# Side-chain substitutions in a minibinder designed against CarD

The target is the bacterial RNA polymerase-binding transcription factor CarD.

Target sequence: MAVYPAHGVGLIEAIESQTIGGVDQSFYVMRILDNDMTIMIPTANSDNVGLRAIISADEVDKVITILKERDITITPQTWNRRYRDYMDKIKTGSVFEVSVVLRDLYLLRADKDLSYGERKMLDTAKNLLIKEISLAKEIDEQEVELQIEEIFS

Starting binder sequence: SRELRAYLAMLEEAGDDLSGFTRAQFSRLFDLALAAYVFYDDFSPEEQRAFDRAFERQNAGYRAAFDQ

Folding the sequences together gives this model.
Amino acid sequence: MAVYPAHGVGLIEAIESQTIGGVDQSFYVMRILDNDMTIMIPTANSDNVGLRAIISADEVDKVITILKERDITITPQTWNRRYRDYMDKIKTGSVFEVSVVLRDLYLLRADKDLSYGERKMLDTAKNLLIKEISLAKEIDEQEVELQIEEIFS
Amino acid sequence: SRELRAYLAMLEEAGDDLSGFTRAQFSRLFDLALAAYVFYDDFSPEEQRAFDRAFERQNAGYRAAFDQ
């Protein structure tokens, strides 16, 4: 099991070789669990794109701690800048950065109706966390979702 | 850059604006933008500008369709 930035948890099913332009290249063949898509990631690029292992149970505790933080000031920004900042965090592949995005959007939702983009970003961050926490703790995704909703209820 | 081409192609399909997009098309557009953005730092300056223009169009489309 591995985590691919923005796409989430996937299973590396094979390493395949192809000759492209006279050069042999090897690829991870990874199936994304969320949507059953198969992606091929050049092994030479895997570090550049932020492939990582699923987090530990101790790291899940840190995720929960981040989600529970309330002494937070959401800085006023233009909408495009806020979208870019959230995309930057999700692009890192860090579960902790994704947790910050989710927390901030949930707190913002308490104060106003979220825009379409904000709702999509919230759903994206939440699904990424649900999938990974579910695998790390071996709990059903529905139970993880309920626990997350309870944190912000 | 396949991810960038997929994103730009979807916006090209829309023509001048996104007024004809369904809710599902807007959702897919969001997903394509994020998938492309994973590689943004590896884009050429020209590719970065193309993404930035596309992203501005996308966000204007969201505001017009959903945000009042």
């Amino acid at each position: 099991m591995a985590v691919y930035p923005a796409h989430g948890v996937g299973l590396i099913e094979a390493i395949e070789s192809q000759t492209i332009g006279g050069v042999d290249q090897s690829f991870y063949v990874m199936r994304i669990l969320d949507n059953d898509m198969t992606i091929m990631i050049p092994t030479a690029n895997s570090d550049n794109v932020g492939l990582r292992a699923i987090i530990s149970a101790d790291e899940v505790d840190k995720v929960i701690t981040i989600l529970k933080e309330r002494d937070i000031t959401i800085t006023p920004q233009t909408w495009n800048r806020r979208y870019r900042d959230y995309m930057d965090k999700i692009k890192t592949g860090s579960v902790f950065e994704v947790s910050v995005v989710l927390r901030d959007l949930y707190l913002l939702r308490a104060d106003k109706d979220l825009s379409y983009g904000e709702r999509k970003m919230l759903d994206t961050a939440k699904n990424l966390l649900i999938k990974e926490i579910s695998l790390a703790k071996e709990i059903d995704e529905q139970e993880v979702e309920l626990q997350i909703e309870e944190i912000f209820s | 850059s396949r991810e960038l081409r997929a994103y730009l192609a979807m916006l090209e399909e829309a023509g001048d604006d996104l007024s004809g997009f369904t809710r599902a098309q807007f959702s897919r557009l969001f997903d394509l933008a994020l998938a492309a953005y994973v590689f943004y730092d590896d884009f050429s300056p020209e590719e970065q500008r193309a993404f930035d223009r596309a992203f501005e169009r996308q966000n204007a489309g969201y505001r017009a369709a959903f945000d009042q």

All structures and outcomes here are computed predictions about the interface, not measurements.

1. As far as binding the target goes, F51V/F55I is predicted to be highly detrimental. In the binder's third helix, F55 rests against target Y83 and M87, while F51 has no steady contact. With two smaller, β-branched side chains, the binder can no longer be placed reliably. Lost packing or a less stable helix could be responsible. The starting design remains the parent.

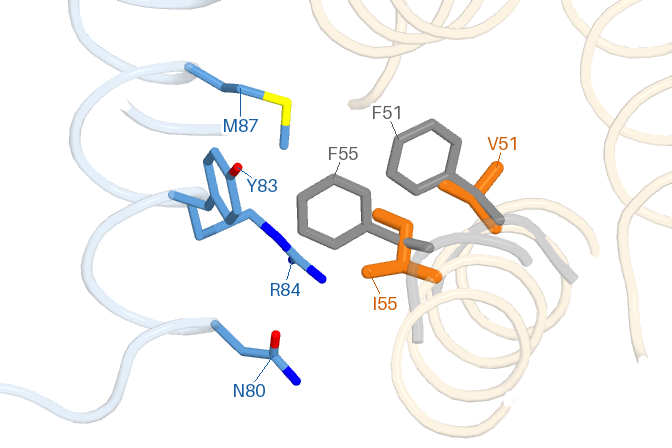
F51V/F55I overlaid on the parent's pose, with old side chains in gray, new ones in orange, and target N80, Y83, R84 and M87 in blue. These views use one predicted model apiece and draw its polar contacts as dashes; the text goes by what most predictions agree on, which may be fewer bonds.

2. According to the prediction, the A35E/N59L variant binds the target better than the parent. Binder N59 hydrogen-bonds to target N80 and lies against Y83; leucine gives up the bond but touches target W79, N80 and Y83, a largely aromatic patch that plausibly suits a nonpolar side chain. In helix 2, E35 reaches target H7, which alanine only grazes. Either change may contribute, and both are carried forward.

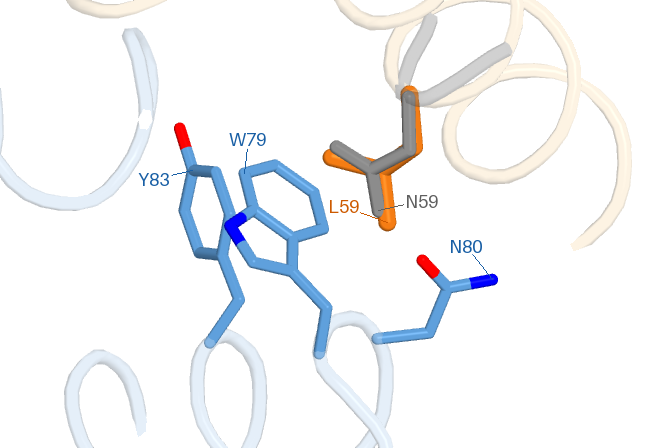
N59L beside target W79, N80 and Y83.

3. In this model, R23E/F30H appears to leave the binder better at binding the target. Both positions lie in helix 2. Where R23 hardly reaches target Y116, E23 packs against it and makes backbone and side-chain hydrogen bonds. H30 keeps phenylalanine's packing with target Y83, K120 and M121 and adds hydrogen bonds to Y83 and T124, suggesting that this site welcomes a polar ring. This variant becomes the parent.

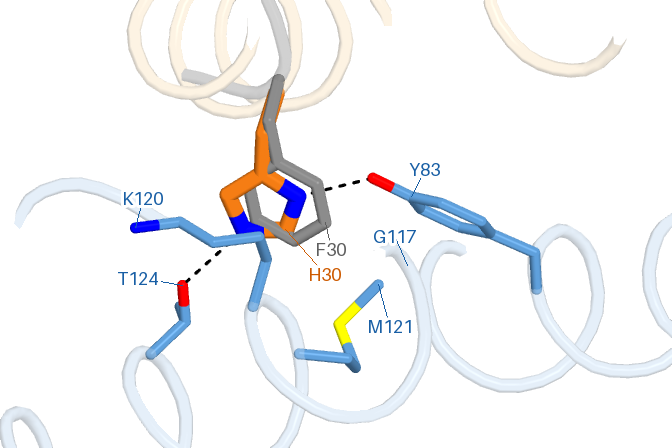
F30H among target Y83, G117, K120, M121 and T124.

4. Should E35P/Y37E be made, recognition of the target is expected to deteriorate sharply. In the parent, E35 touches target H7, and Y37 lies across target R84, M87, D88 and K91, hydrogen-bonding to D88. The variant has no dependable bound arrangement. Proline may disrupt helix 2, while glutamate removes a broad ring and would bring negative charge near target D88. Neither is kept.

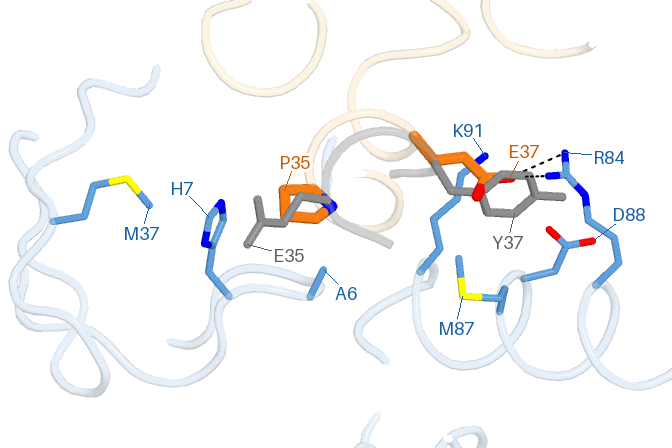
E35P/Y37E with target H7, R84, M87, D88 and K91.

5. The Y37L/F66L variant probably binds the target much worse, by this prediction. Leucines replace two binder rings: Y37, on the target helix running from R84 to K91, and F66, against target Y116. No convincing complex emerges, so lost aromatic surface is only a possible explanation. The parent stands.

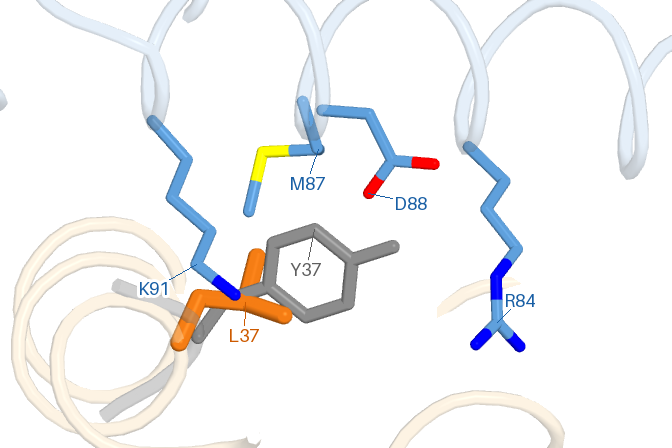
Y37L near target R84, M87, D88 and K91.

6. Introduce F26M/H30G and what you get is a decline in predicted binding. M26 still meets target Y116, but G30 only brushes target K120, losing histidine's packing and its hydrogen bonds to target Y83 and T124. Binder E23 also loses a bond to target Y116. New links from binder S27 and D31 to target K120 apparently do not compensate, and the pair is dropped.

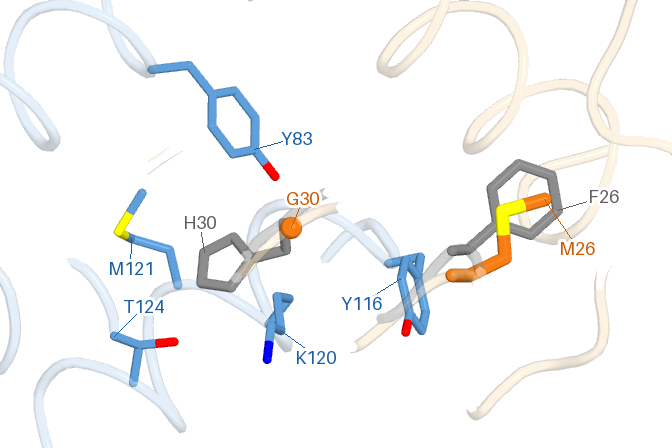
F26M/H30G with target Y83, Y116, K120, M121 and T124.

7. For modelled binding, E23Q/F55W is strongly detrimental. Glutamine removes the charge from a binder residue bonded to target Y116, and tryptophan enlarges one seated on target Y83 and M87. Crowding at position 55 is conceivable, but the variant's placement is too uncertain to show it. The parent is unchanged.

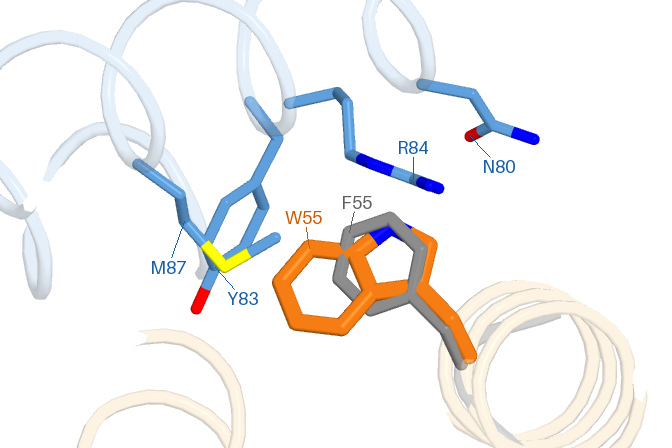
F55W overlaid on the parent's pose, near target N80, Y83, R84 and M87.

8. According to the prediction, the Y37W/L59F variant binds about as well as the parent. W37 preserves tyrosine's packing and its hydrogen bond to target D88, and adds a backbone hydrogen bond with target K91. F59 stays on target W79 and Y83, exchanging N80 for G117. Elsewhere, binder F55 gains packing while H30, V38 and Y62 lose some, so the changes may cancel. Neither substitution is adopted.

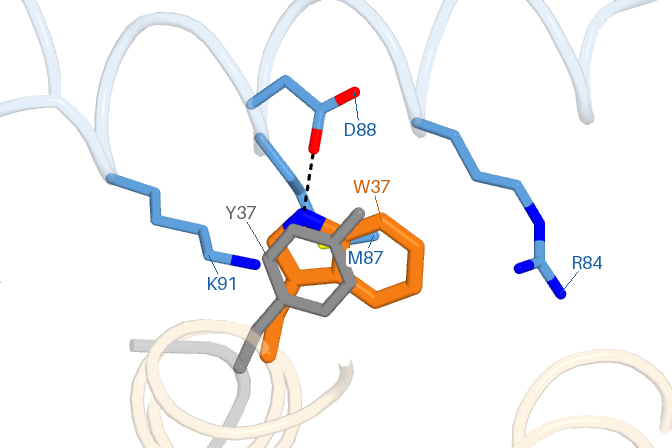
Y37W against target R84, M87, D88 and K91.

9. In this model, D31Q/F55L appears to make the binder better at binding the target. D31 has no steady partner in the parent, whereas Q31 hydrogen-bonds to the backbone of target A6, perhaps helped by its longer reach. L55 retains contact with target Y83 and M87, so that packing does not require a ring. Binder H30 gains a hydrogen bond to the target K120 backbone, and binder Q58 gains one to target Y83. Both substitutions join the parent.

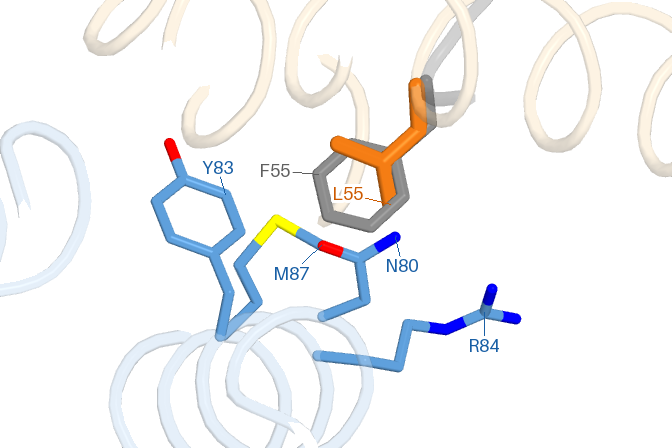
F55L beside target N80, Y83, R84 and M87.

10. Should Q58D/D67S be made, predicted recognition of the target will deteriorate greatly. Binder Q58 hydrogen-bonds to target Y83, and D67, in the loop after helix 3, touches target S115 and bonds to the Y116 backbone. Neither shorter replacement holds a steady contact. Binder E23 and S27 also lose hydrogen bonds to target Y116, suggesting that this whole end of the interface loosens. The parent is retained.

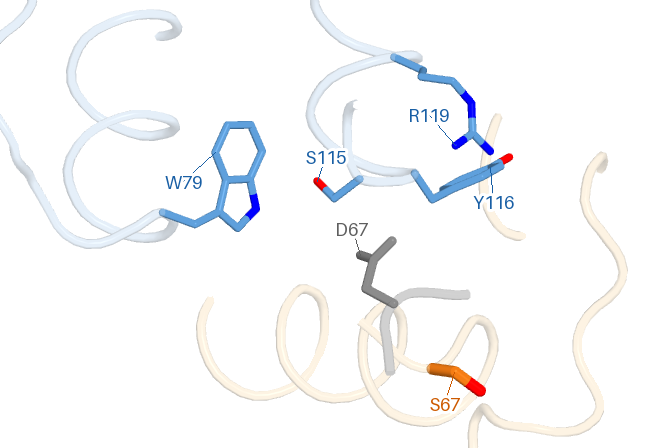
D67S near target W79, S115, Y116 and R119.

11. The E23G/D41N variant probably binds far worse, as modelled. Toward one end of helix 2, glycine removes the side chain that engages target Y116; toward the other, asparagine removes the charge that pairs with target K91. The prediction settles on no reliable complex, and the two effects cannot be separated. Both substitutions are discarded.

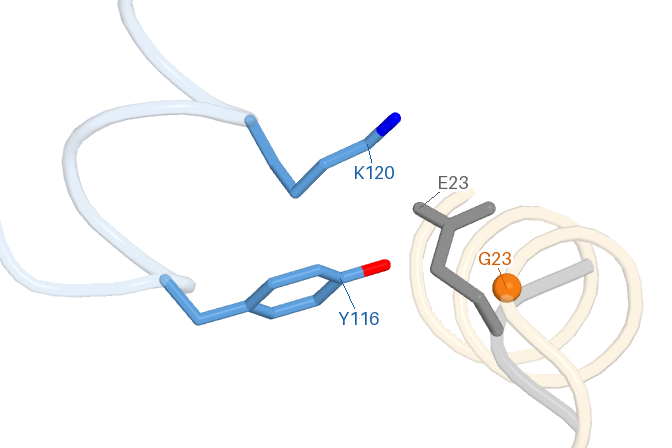
E23G overlaid on the parent's pose, beside target Y116 and K120.

12. Introduce E23I/Q58E and computed binding declines. Isoleucine's side chain cannot hydrogen-bond, and I23 scarcely meets target Y116. E58 is about the size of glutamine, yet loses the bond to target Y83. Binder S27 and H30 also shed contacts, so a thinner polar network may explain the result. The parent stays.

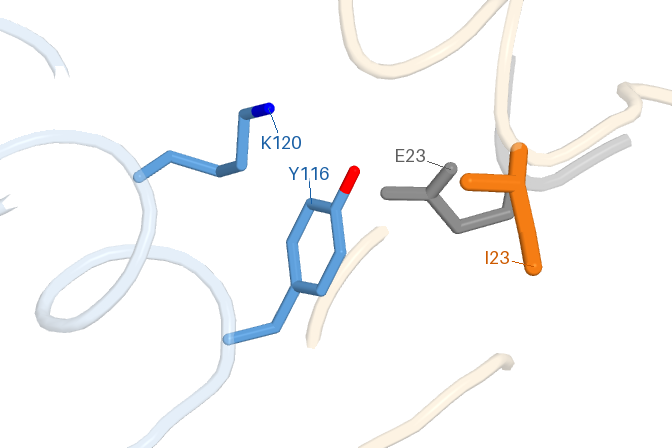
E23I beside target Y116 and K120.

13. As far as predicted binding goes, F39E/Y62F is beneficial. In helix 3, F62 keeps tyrosine's contacts with target W79, Y116 and G117 and adds Y83; without the hydroxyl, the ring may settle more easily among these aromatics. Binder position 39 only skims the target before and after, while binder E23 gains a salt bridge to target K120. The credit cannot be divided, and both substitutions are carried forward.

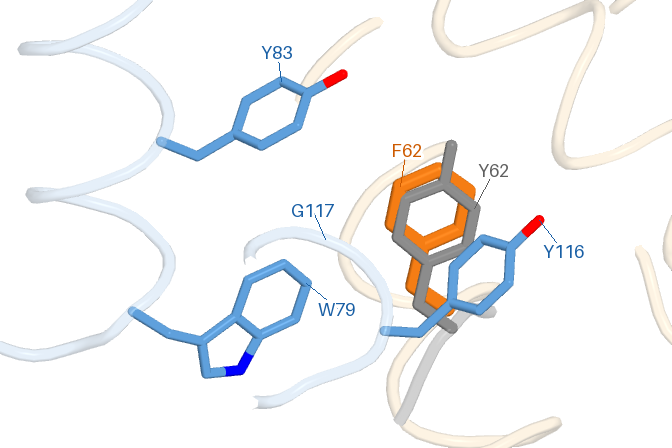
Y62F among target W79, Y83, Y116 and G117.

14. According to the prediction, the L34F/E39R variant binds worse than the parent. F34 keeps leucine's contacts with target M87, I90, M121 and T124 and adds A6 and Y83, while R39 remains peripheral. However, binder E23 loses its salt bridge to target K120, binder Q31 its bond to target A6, and binder F62 its contact with target W79. The extra bulk or the charge reversal may shift the fit. Neither is kept.

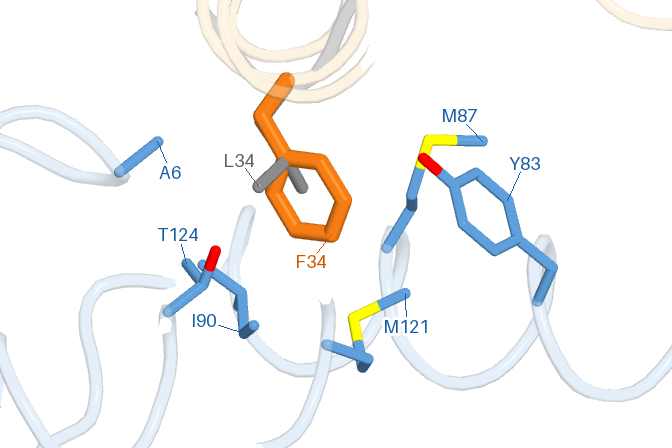
L34F among target A6, Y83, M87, I90, M121 and T124.

15. In this model, D42F/E56D appears to leave the binder no better or worse at binding. F42 reaches target V49, where aspartate has no steady contact, and binder position 56 is disengaged with either acid. Binder L55 gains contact with target R84 as binder Y37 and Y40 lose theirs. These shifts may offset one another, and the parent stands.

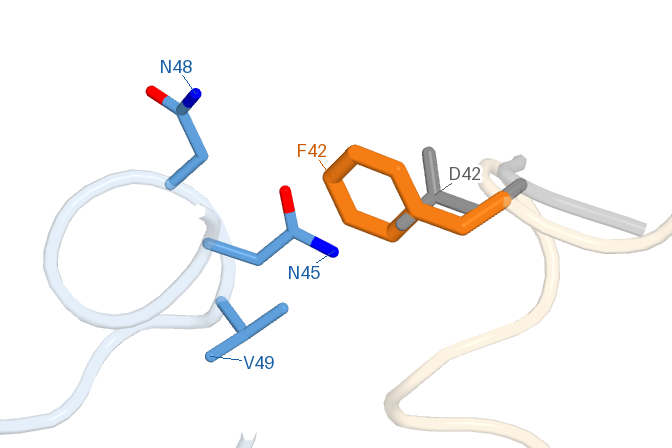
D42F near target N45, N48 and V49.

16. Should E3Q/D42F be made, recognition of the target is expected to continue essentially unaltered. Position 3, in binder helix 1, only grazes target H7 and I39 with either side chain. F42 adds packing against target N48 and V49. With a second neutral result for a pair containing D42F, this outlying patch seems to offer little. The pair is not adopted.

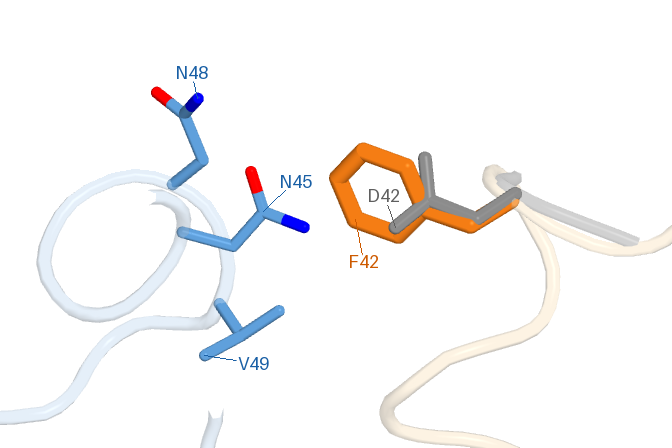
D42F alongside target N45, N48 and V49.

17. The Y37L/L59F variant probably binds much worse, the prediction indicates. L37 still touches target M87 and K91 but loses tyrosine's packing and hydrogen bonds with target R84 and D88. F59 keeps leucine's partners, while binder H30 and L34 lose contacts. Because L59F is tolerated alongside W37 in variant 8, suspicion falls on Y37L, although the parents differ. Both are dropped.

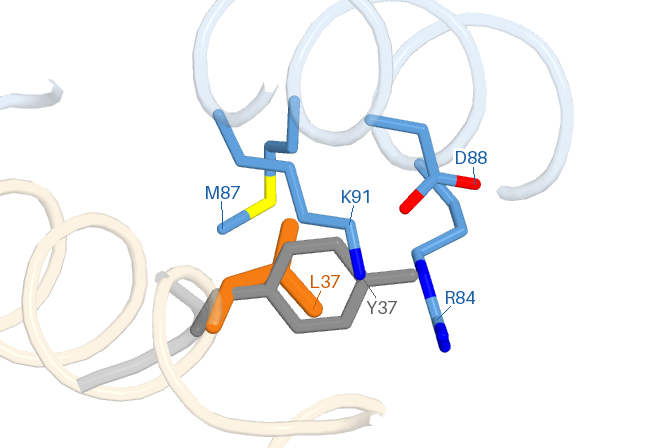
Y37L facing target R84, M87, D88 and K91.

18. Introduce A50Q/Q58M and what you get is no appreciable shift in predicted binding. Binder position 50 has no steady target contact either way. M58 replaces the hydrogen bond to target Y83 with packing, as binder F62 loses touch with that ring. Nonpolar contact may therefore stand in for the bond here. The parent is unchanged.

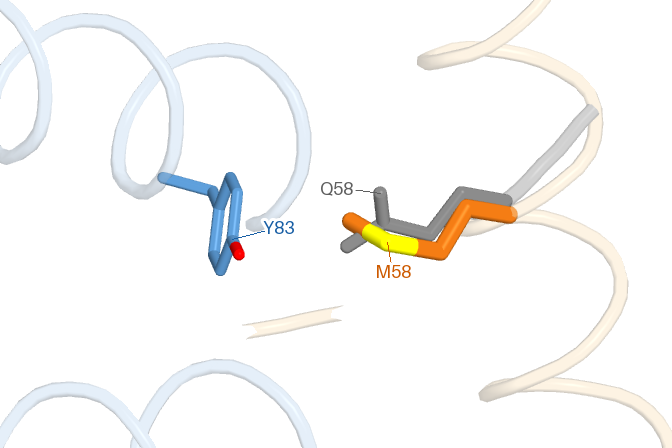
Q58M beside target Y83.

19. As far as binding the target goes, Y37Q/Q58I is computed to be severely detrimental. Glutamine can hydrogen-bond but lacks the flat ring that binder Y37 lays across target R84, M87, D88 and K91. Isoleucine cannot reproduce the bond from binder Q58 to target Y83. With no trustworthy placement of the variant, both explanations remain inferences, and the parent is retained.

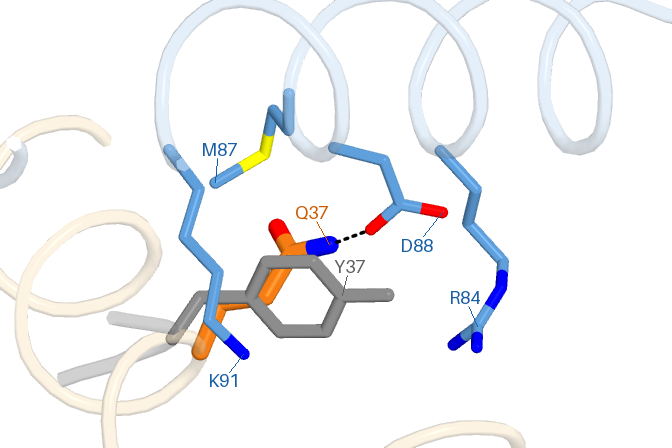
Y37Q near target R84, M87, D88 and K91.

The best design overall is variant 13, which carries R23E/F30H/D31Q/A35E/F39E/F55L/N59L/Y62F and is predicted to bind far better than the starting design.

Final binder sequence: SRELRAYLAMLEEAGDDLSGFTEAQFSRLHQLALEAYVEYDDFSPEEQRAFDRALERQLAGFRAAFDQ

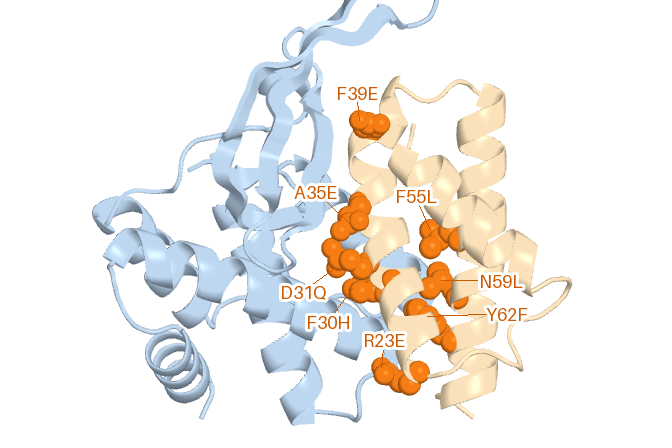
The final complex, with the target in pale blue, the binder in pale orange, and side chains that differ from the start as orange spheres.

The predictions favor a binder whose second and third helices cover the target's aromatic and methionine side chains, with hydrogen bonds among and around them. Since every variant changes two positions, preferences at single sites are inferred. Nonpolar residues suit the center: L34 against target M87, I90 and M121, L55 against target Y83 and M87, and L59 and F62 against target W79 and Y83. Binder position 37 appears to need an aromatic ring that can donate a hydrogen bond to target D88, either tyrosine or tryptophan. Position 30 favors histidine, which both packs and bonds to target Y83 and T124.

Around this center, the favored design surrounds target Y116 with binder E23, F26, S27, F62, F66 and D67. It also uses Q31 to reach the target A6 backbone, glutamine or methionine at 58 to meet target Y83, and the acids D41 and D52 to pair with target K91 and R84, respectively.

The predictions disfavor variants that remove the ring at binder position 37, replace E23, shorten D67, put an acid at 58, or bring proline or glycine into helix 2. Extra bulk at 34 or 55 and β-branching at 51 and 55 also accompany losses, while added packing at 42 brings no evident gain.